# Designing a minibinder against an SDR family oxidoreductase

The target is an oxidoreductase of the short-chain dehydrogenase/reductase (SDR) family from Phycisphaerae, and the sequence used may be one domain of the protein.

Target sequence: MNTIVTGAGSGIGRALAVELAARGHSLALVGRSTEKLHGTATACAAANAGCRALVMAGDLADSAFAAGVVDRTAAELGGIDVLVNCAGVAPHVPIEGTDEDVLEEAFLNNTFGPAFLIVRAWPHFLQRKSGCVVNVSSLASSDPFQGFFAYAASKAALDSFVRSMHREGGRHGIRAFSVNPGAVETPLLRSNFPLKVVPASAALAPEAVAMLIVDCIEGRREADRGRTIEIRK

The site on the target includes an acidic helical stretch with Asp101, Glu104 and Glu105, a loop from Val89 to Pro94, the segment from Arg190 to Val197, and a patch around Ala64 and Arg120. The binder has 86 residues and meets this site with three helices.

Starting binder: NIYAAQIEHAKARLGLSLEEQRNAVIQLYNLLRESEEHPEEFTDEEVAAIREWYVAAKPKWKAALAERRRRRAESRERYGGGRGRR

Computed backbone of the complex, before any changes:
């Protein structure tokens, strides 16, 4: 299978990329840091020496870059089977401190980037009568903690995208899932909460979330098509 | 205390990538608000340092956002062409 993984340089995206490599996927590794993406590509090769991994560094909020991710994946790997949207930011700012820059960051990274990829990938899925999209959302999308006003709203859009993809794509063999974890031991979590605030024992391993995504891809979560799947520590 | 850990975290991130510096600007803003609401939890030196770092870092973050907007606009013009002429 040919799989695009965003946020592939760290956290859930990196853990997922390594797991998919071991399962024989060809990968498009997408993120902002070329160095982190090459680190993931090296880890994928260690898990499966035969793994083909494309490294694509750029800004997914740039619609031309996002289109290029899909186009290059289709051309160089011979198609696209799976899109996993793991990239995101989590600004932790109370409502009264939230300005247009905080909102823009949240929605560009968490909402528009995935939307651009989904829209560009959609004709490929329709042509093949097959496709799988997994959006990494959050428990915060329906139950936000204090300070997650912008973040939670931006992630709730991903849950809605999954319902739309199911409504419009189900009869075309297109499957869509939203995976909504609580705290996960990732740089994203630690960007807001040092270990003294949220101890490691209170966070999911990124591998646990990655394996749930694999279950969605491999057809073990079919009752959850078009829905959110919550995962808690 | 939890503010001391957060101060150290924000300081460390200012020396890293622009993405980490953006996260640090947000964290510094929140620390300044906490220092106004819970002044007994902060020393004067801590508040002065947080303010100094915030004032220095915020314009850089704002400039980075403006540059991102510019690059996105330029990319849409090259890629999307004539659709945007209204």
């Amino acid at each position: 299978m040919n799989t695009i993984v965003t946020g592939a340089g760290s956290g859930i995206g990196r853990a997922l990329a390594v797991e998919l490599a071991a399962r024989g996927h060809s990968l498009a590794l997408v993120g902002r840091s070329t160095e982190k993406l090459h680190g993931t590509a090296t880890a994928c090769a260690a898990a499966n020496a035969g793994c083909r991994a494309l490294v694509m560094a750029g800004d997914l909020a740039d619609s031309a870059f996002a289109a290029g991710v899909v186009d290059r994946t289709a051309a160089e790997l011979g198609g696209i089977d799976v899109l996993v949207n793991c990239a995101g930011v989590a600004p932790h700012v109370p409502i009264e401190g939230t300005d247009e820059d905080v909102l823009e960051e949240a929605f560009l990274n968490n909402t528009f980037g995935p939307a651009f990829l989904i829209v560009r990938a959609w004709p490929h899925f329709l042509q093949r009568k097959s496709g799988c999209v997994v959006n990494v959302s959050s428990l915060a999308s329906s139950d936000p903690f204090q300070g997650f006003f912008a973040y939670a709203a931006s992630k709730a859009a991903l849950d809605s995208f999954v319902r739309s993809m199911h409504r419009e794509g189900g009869r075309h063999g297109i499957r869509a899932f939203s995976v909504n974890p609580g705290a996960v031991e990732t740089p994203l979590l630690r960007s807001n909460f040092p270990l003294k605030v949220v101890p490691a024992s209170a966070a999911l391993a990124p591998e646990a979330v990655a394996m749930l995504i694999v279950d969605c891809i491999e057809g073990r979560r079919e009752a959850d098509r078009g829905r959110t799947i919550e995962i808690r520590k | 205390n939890i503010y001391a850990a957060q101060i150290e975290h924000a300081k460390a991130r200012l020396g890293l990538s622009l993405e980490e510096q953006r996260n640090a600007v947000i964290q510094l803003y929140n620390l300044l608000r906490e220092s106004e609401e819970h002044p007994e939890e902060f020393t004067d030196e801590e508040v002065a340092a947080i303010r100094e770092w915030y004032v220095a870092a915020k314009p850089k973050w704002k400039a980075a956002l403006a540059e991102r907007r510019r690059r996105r606009a330029e990319s849409r013009e090259r890629y999307g062409g004539g659709r945007g002429r209204r």

All structures and outcomes here come from computation, with nothing measured in the laboratory. Each step mutates the template, meaning the best design so far, and is compared with it. Mutations are always in the binder.

## The acidic face and its surroundings

Step 1. What does Arg69→His do? In helix 3, Arg69 forms salt bridges with target Asp101 and Glu104.

Result: The variant scores below the template and is dropped. It cannot be placed on the target with confidence, so its contacts are unknown. Histidine is shorter and mostly uncharged, which probably makes it a poor partner for these carboxylates.

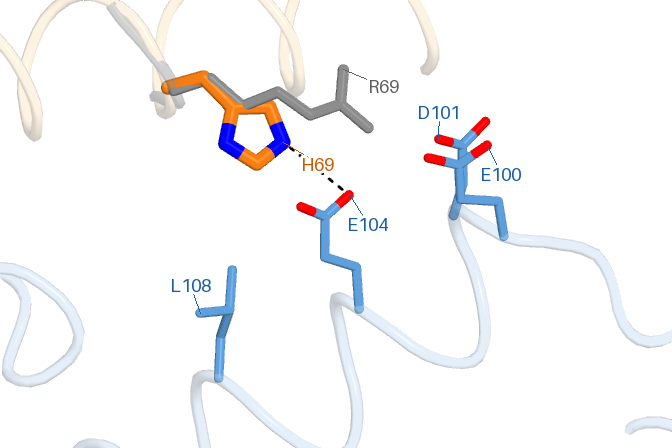
Arg69→His near target Asp101 and Glu104, with the old side chain in gray, the new one in orange and target residues in blue. Dashes in these pictures mark polar contacts in a single prediction; the text follows the consensus of the predictions, so the two can differ.

Step 2. How do His9→Asp and Asn30→Ser fare together? His9, in helix 1, hydrogen-bonds to the backbone of target Arg190 and rests against Ser191. Asn30, in helix 2, bonds to the backbone of target His92.

Result: A weaker binder is expected, with no reliable placement, and the template stays. Aspartate cannot normally donate a hydrogen bond, and serine may fall short of the loop. Either could be responsible.

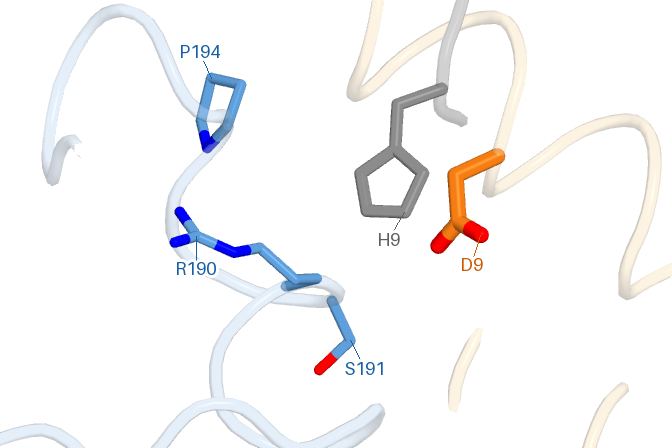
His9→Asp beside target Arg190, Ser191 and Pro194.

Step 3. What follows from Arg33→Tyr with Lys62→Met? Arg33, in helix 2, lies against target Glu96 and forms a salt bridge with it. Lys62, in helix 3, pairs with target Asp99 and Asp101.

Result: This pair scores below the template and is discarded. The modelled arrangement is uncertain. Both mutations remove a positive charge facing acidic residues, a plausible cost that cannot be divided between them.

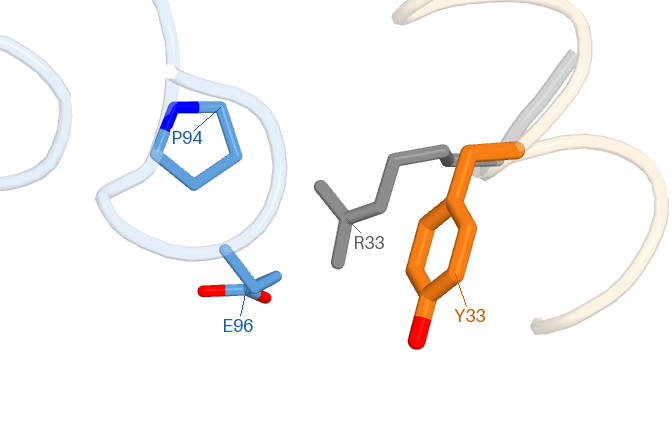
Arg33→Tyr near target Pro94 and Glu96, with the variant laid onto the earlier design's pose.

Step 4. What happens with Ile26→Arg and Arg68→Asn? Ile26, in helix 2, touches target Pro91 and Val93. Arg68, in helix 3, forms salt bridges with target Asp59 and Glu105, bonds to Asn109 and touches Leu108, though it also sits near the positive Arg32.

Result: The template stands, as the variant is expected to bind more weakly and has no dependable pose. A long, charged arginine may fit badly against the nonpolar loop residues, while asparagine at 68 cannot make salt bridges.

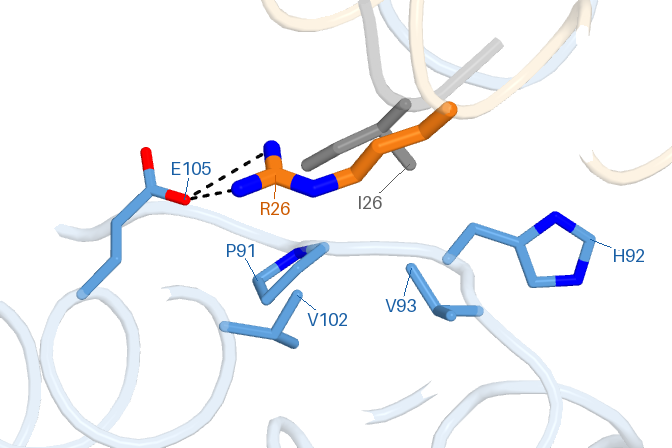
Ile26→Arg near target Pro91, His92 and Val93.

Step 5. How does the binder respond to Arg22→Leu and Tyr79→Phe? Arg22, in helix 2, pairs with target Glu105. Tyr79, in helix 3, lies over target Ala64 and Ala67 and hydrogen-bonds to Arg120.

Result: The design scores below the template and is set aside, its position on the target unresolved. Leucine removes a charge and phenylalanine removes a hydroxyl, and either loss might matter.

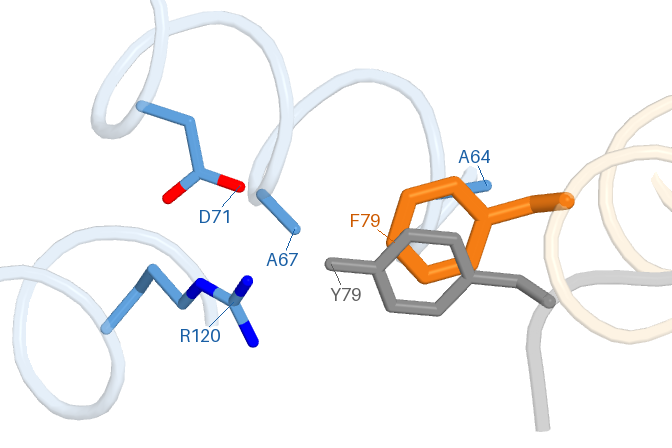
Tyr79→Phe beside target Ala64, Ala67 and Arg120.

Step 6. What is the effect of Arg69→Glu? This reverses the charge of the residue that pairs with target Asp101 and Glu104.

Result: Predicted binding is weaker, so Arg69 stays. There is no trustworthy pose to inspect, but repulsion between neighbouring carboxylates is a likely cause.

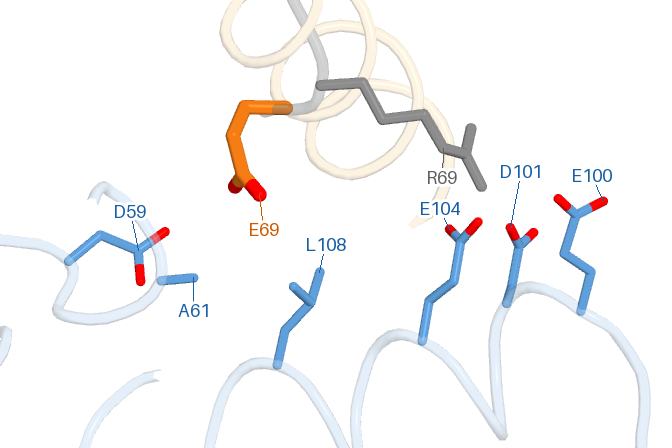
Arg69→Glu near target Glu100, Asp101 and Glu104.

Step 7. What about Arg22→Leu with Arg69→Lys? These arginines pair with target Glu105 and with Asp101 and Glu104, respectively.

Result: The combination scores below the template, lacks a clear placement and is not kept. Lysine preserves the charge, and Leu22 also appeared in step 5, so suspicion falls on the leucine. Neither step isolates it.

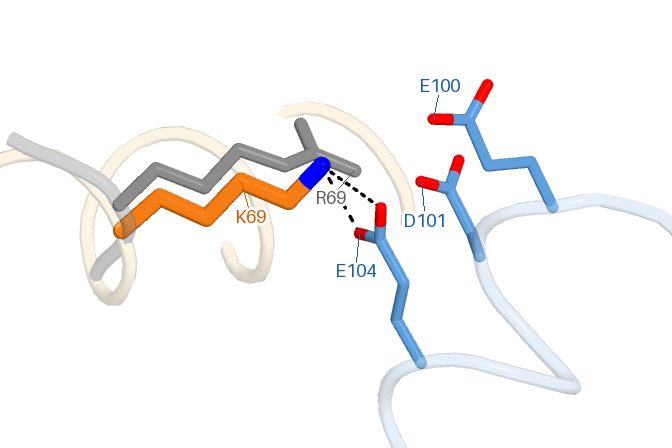
Arg69→Lys near target Glu100, Asp101 and Glu104.

## Around target Ser191 and the Val93 loop

Step 8. What does Arg13→His change? In helix 1, Arg13 rests on target Ser191 and hydrogen-bonds to its backbone.

Result: This variant is expected to be a stronger binder and becomes the template. His13 makes no lasting contact, but binder Gln27 now bonds to the Ser191 backbone. The shorter side chain may leave room for helix 2 to settle there.

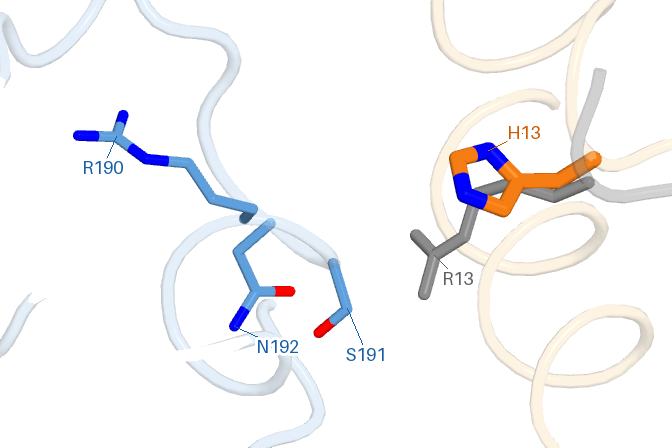
Arg13→His near target Arg190, Ser191 and Asn192.

Step 9. How do His9→Asn and Glu19→Asp perform? His9 now touches target Pro194 and still bonds to the Arg190 backbone. Glu19, in helix 2, has no regular partner on the target.

Result: The pair scores above the template, and both mutations carry forward. Asn9 keeps both contacts, Asp19 forms a salt bridge with target Arg32, and binder His13 comes to rest on Ser191. The new charge pair may help, and asparagine can donate a hydrogen bond, unlike the aspartate of step 2. Their separate shares are unknown.

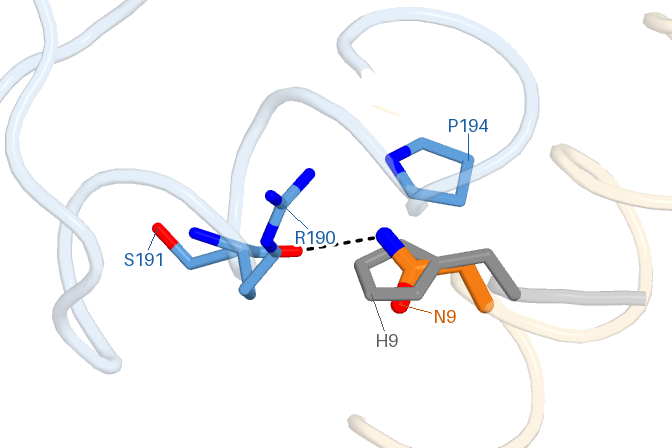
His9→Asn beside target Arg190, Ser191 and Pro194.

Step 10. What comes of Ile26→Asn with Arg69→Lys? Ile26 sits against target Pro91 and Val93, while Arg69 bridges to Asp101 and Glu104.

Result: Stronger binding is predicted, making this the new template. Lys69 keeps both salt bridges, and Asn26 touches only Val93. Binder Asn23 gains a hydrogen bond to target Ser191, and Asp19 reaches Val89. Meanwhile, binder Arg22 loses target Glu105 and Arg68 loses Asp59.

A compact residue at 26 may let helix 2 shift, though neither mutation is tested alone. Lysine is evidently acceptable at 69 here. The Arg22 salt bridge also looks dispensable, so its loss may not explain steps 5 and 7.

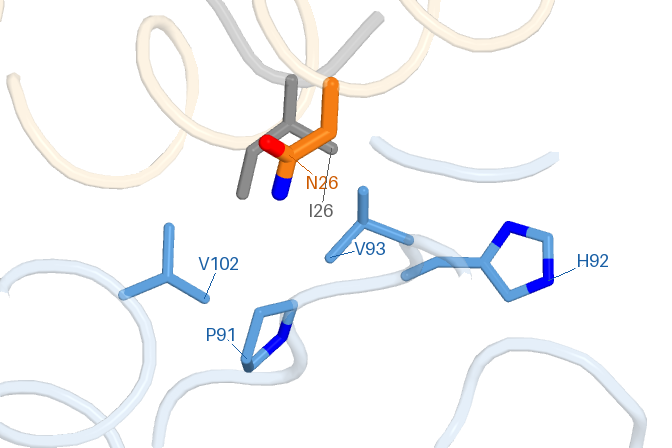
Ile26→Asn near target Pro91, His92 and Val93.

Step 11. What does Gln6→Met do? In helix 1, Gln6 lies against target Pro194 and Val197.

Result: The variant scores about level with the template, which is retained. Met6 touches the same nonpolar residues. Binder Gln27 trades its Ser191 backbone bond for bonds to target His92 and Asn192, while binder Ala5 leaves Pro194 and Asp19 leaves Val89. These gains and losses may cancel.

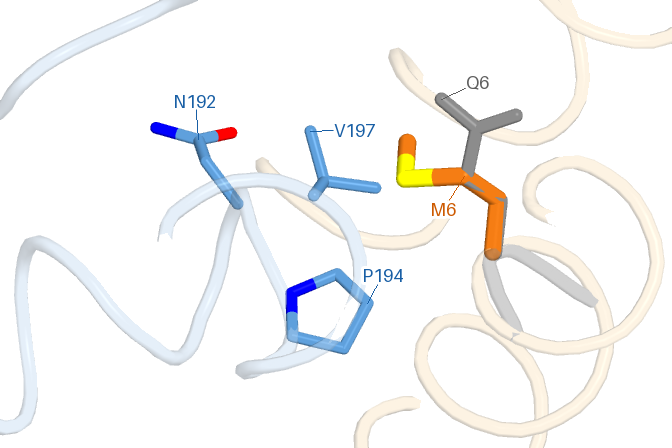
Gln6→Met near target Asn192, Pro194 and Val197.

## The end of helix 3

Step 12. How does Tyr79→Arg fare? In the template, Tyr79 touches target Ala64 and hydrogen-bonds to Arg120.

Result: Predicted binding is essentially unchanged, and Tyr79 stays. Arg79 keeps the Ala64 contact but not the hydrogen bond. Binder Arg68 gains a salt bridge with target Glu105, while Arg72 no longer rests on Asp62. The bond to Arg120 seems not to be essential.

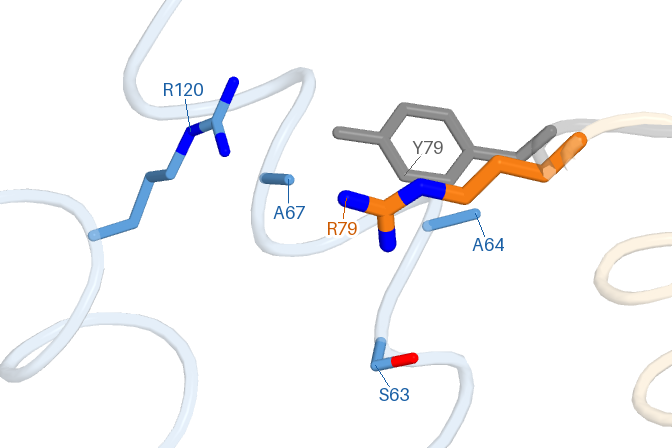
Tyr79→Arg near target Ala64, Ala67 and Arg120.

Step 13. What happens with Gly80→Tyr? Gly80, in helix 3, has no consistent contact with the target.

Result: The design scores above the template and replaces it. Tyr80 only grazes target Ser63 and Ala64, so contacts explain little. Replacing a flexible glycine may steady the helix.

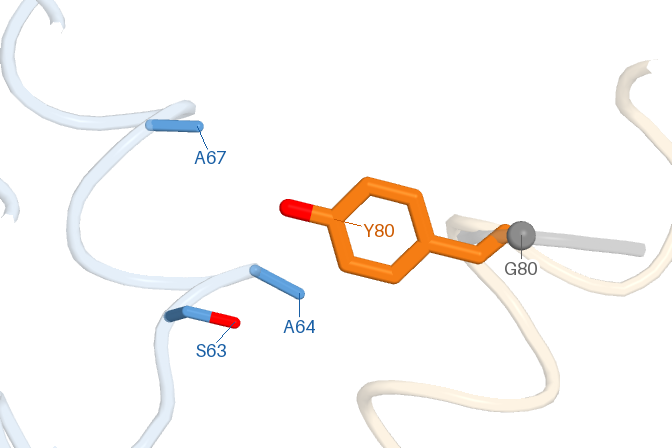
Gly80→Tyr near target Ser63, Ala64 and Ala67.

## Helix 2 and its flanking helices

Step 14. What follows from Asn23→Gln and Tyr29→Asn? Asn23 hydrogen-bonds to target Ser191 and also touches Asn192. Tyr29 covers target Val93, Pro94 and Gly97.

Result: A much weaker binder is expected, and both mutations are dropped. Asn29 loses touch with the target. Gln23 still lies against Ser191 but bonds instead to Asn192 and the Ala90 backbone. Binder Asp19 shifts from target Val89 toward Arg32, and Arg22 regains Glu105. Losing the broad aromatic contact is the likelier cause, although the longer Gln23 may contribute.

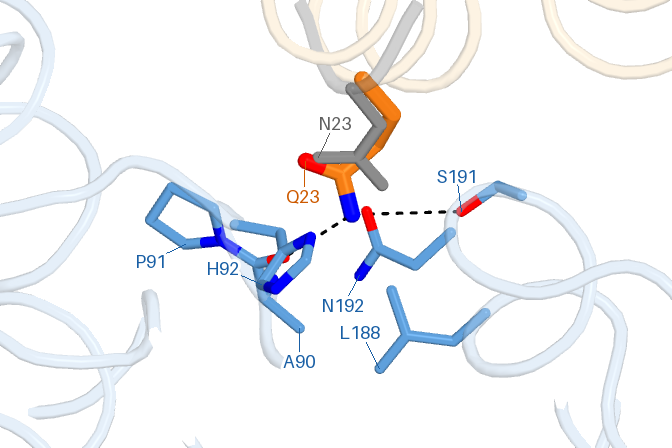
Asn23→Gln near target Ala90, Ser191 and Asn192.

Step 15. How do Gln6→Met, Glu20→Asp, Val55→Asp and Ala64→Asp act together? Gln6 touches target Pro194 and Val197, and Glu20, in helix 2, touches Ser191. Binder Val55 and Ala64, in helix 3, make no sustained target contact.

Result: This set scores above the template and is adopted. Met6 keeps its partners, Asp20 just brushes Ser191, and neither Asp55 nor Asp64 engages the target. Binder Trp61 gains contact with target Val102, and Gln27 bonds to His92 and Asn192. Those Gln27 bonds also appeared with Met6 alone in step 11, without benefit, so the contacts do not clearly explain the gain.

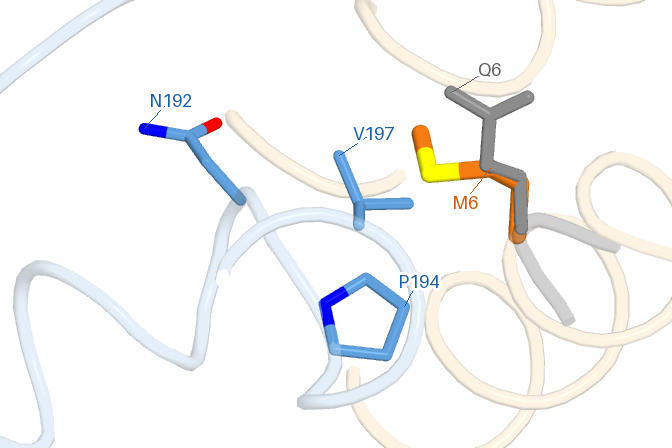
Gln6→Met beside target Asn192, Pro194 and Val197.

## What the target wants

The design from step 15 is the best overall. It scores far above the starting binder, and its interface is predicted with confidence.

Final binder: NIYAAMIENAKAHLGLSLDDQRNAVNQLYNLLRESEEHPEEFTDEEVAAIREWYDAAKPKWKADLAERKRRRAESRERYYGGRGRR

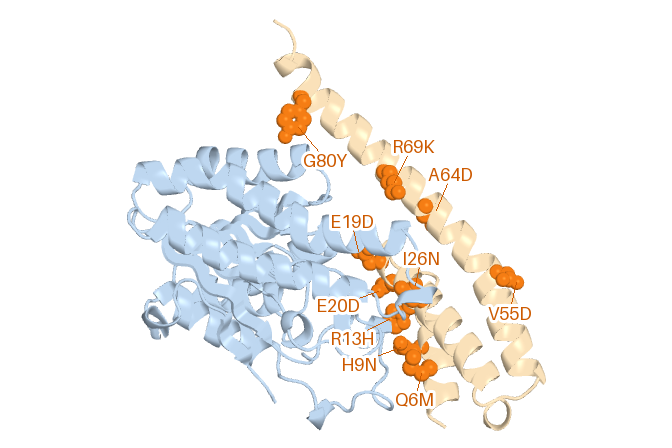
The final complex, with the target in pale blue, the binder in pale orange and side chains that differ from the start as orange spheres.

The predictions favor positive side chains along the target's acidic face. Binder Arg33 meets Glu96, Lys58 and Lys62 meet Asp99, and Arg72 meets Asp59 and Glu105. Position 69 accepts lysine or arginine opposite Asp101 and Glu104. Target Arg32 takes the opposite charge, supplied by binder Asp19.

They also favor a broad ring at binder position 29 over target Val93 and Pro94, with Trp61 and Leu65 lying along the acidic helix. Neutral polar residues serve the nearby hydrogen-bond partners: binder Asn9 for the Arg190 backbone, Asn23 for Ser191, and Gln27 and Asn30 for His92. Modest size appears to suit positions 13 and 26, and tyrosine is preferred to glycine at 80. Positions 6 and 79 tolerate the alternatives tried singly.

The predictions argue against histidine or glutamate at 69. With less certainty, because these mutations came in pairs, they also discourage leucine at 22, arginine at 26, aspartate at 9, shrinking Tyr29, and removing the charges at 33 and 62.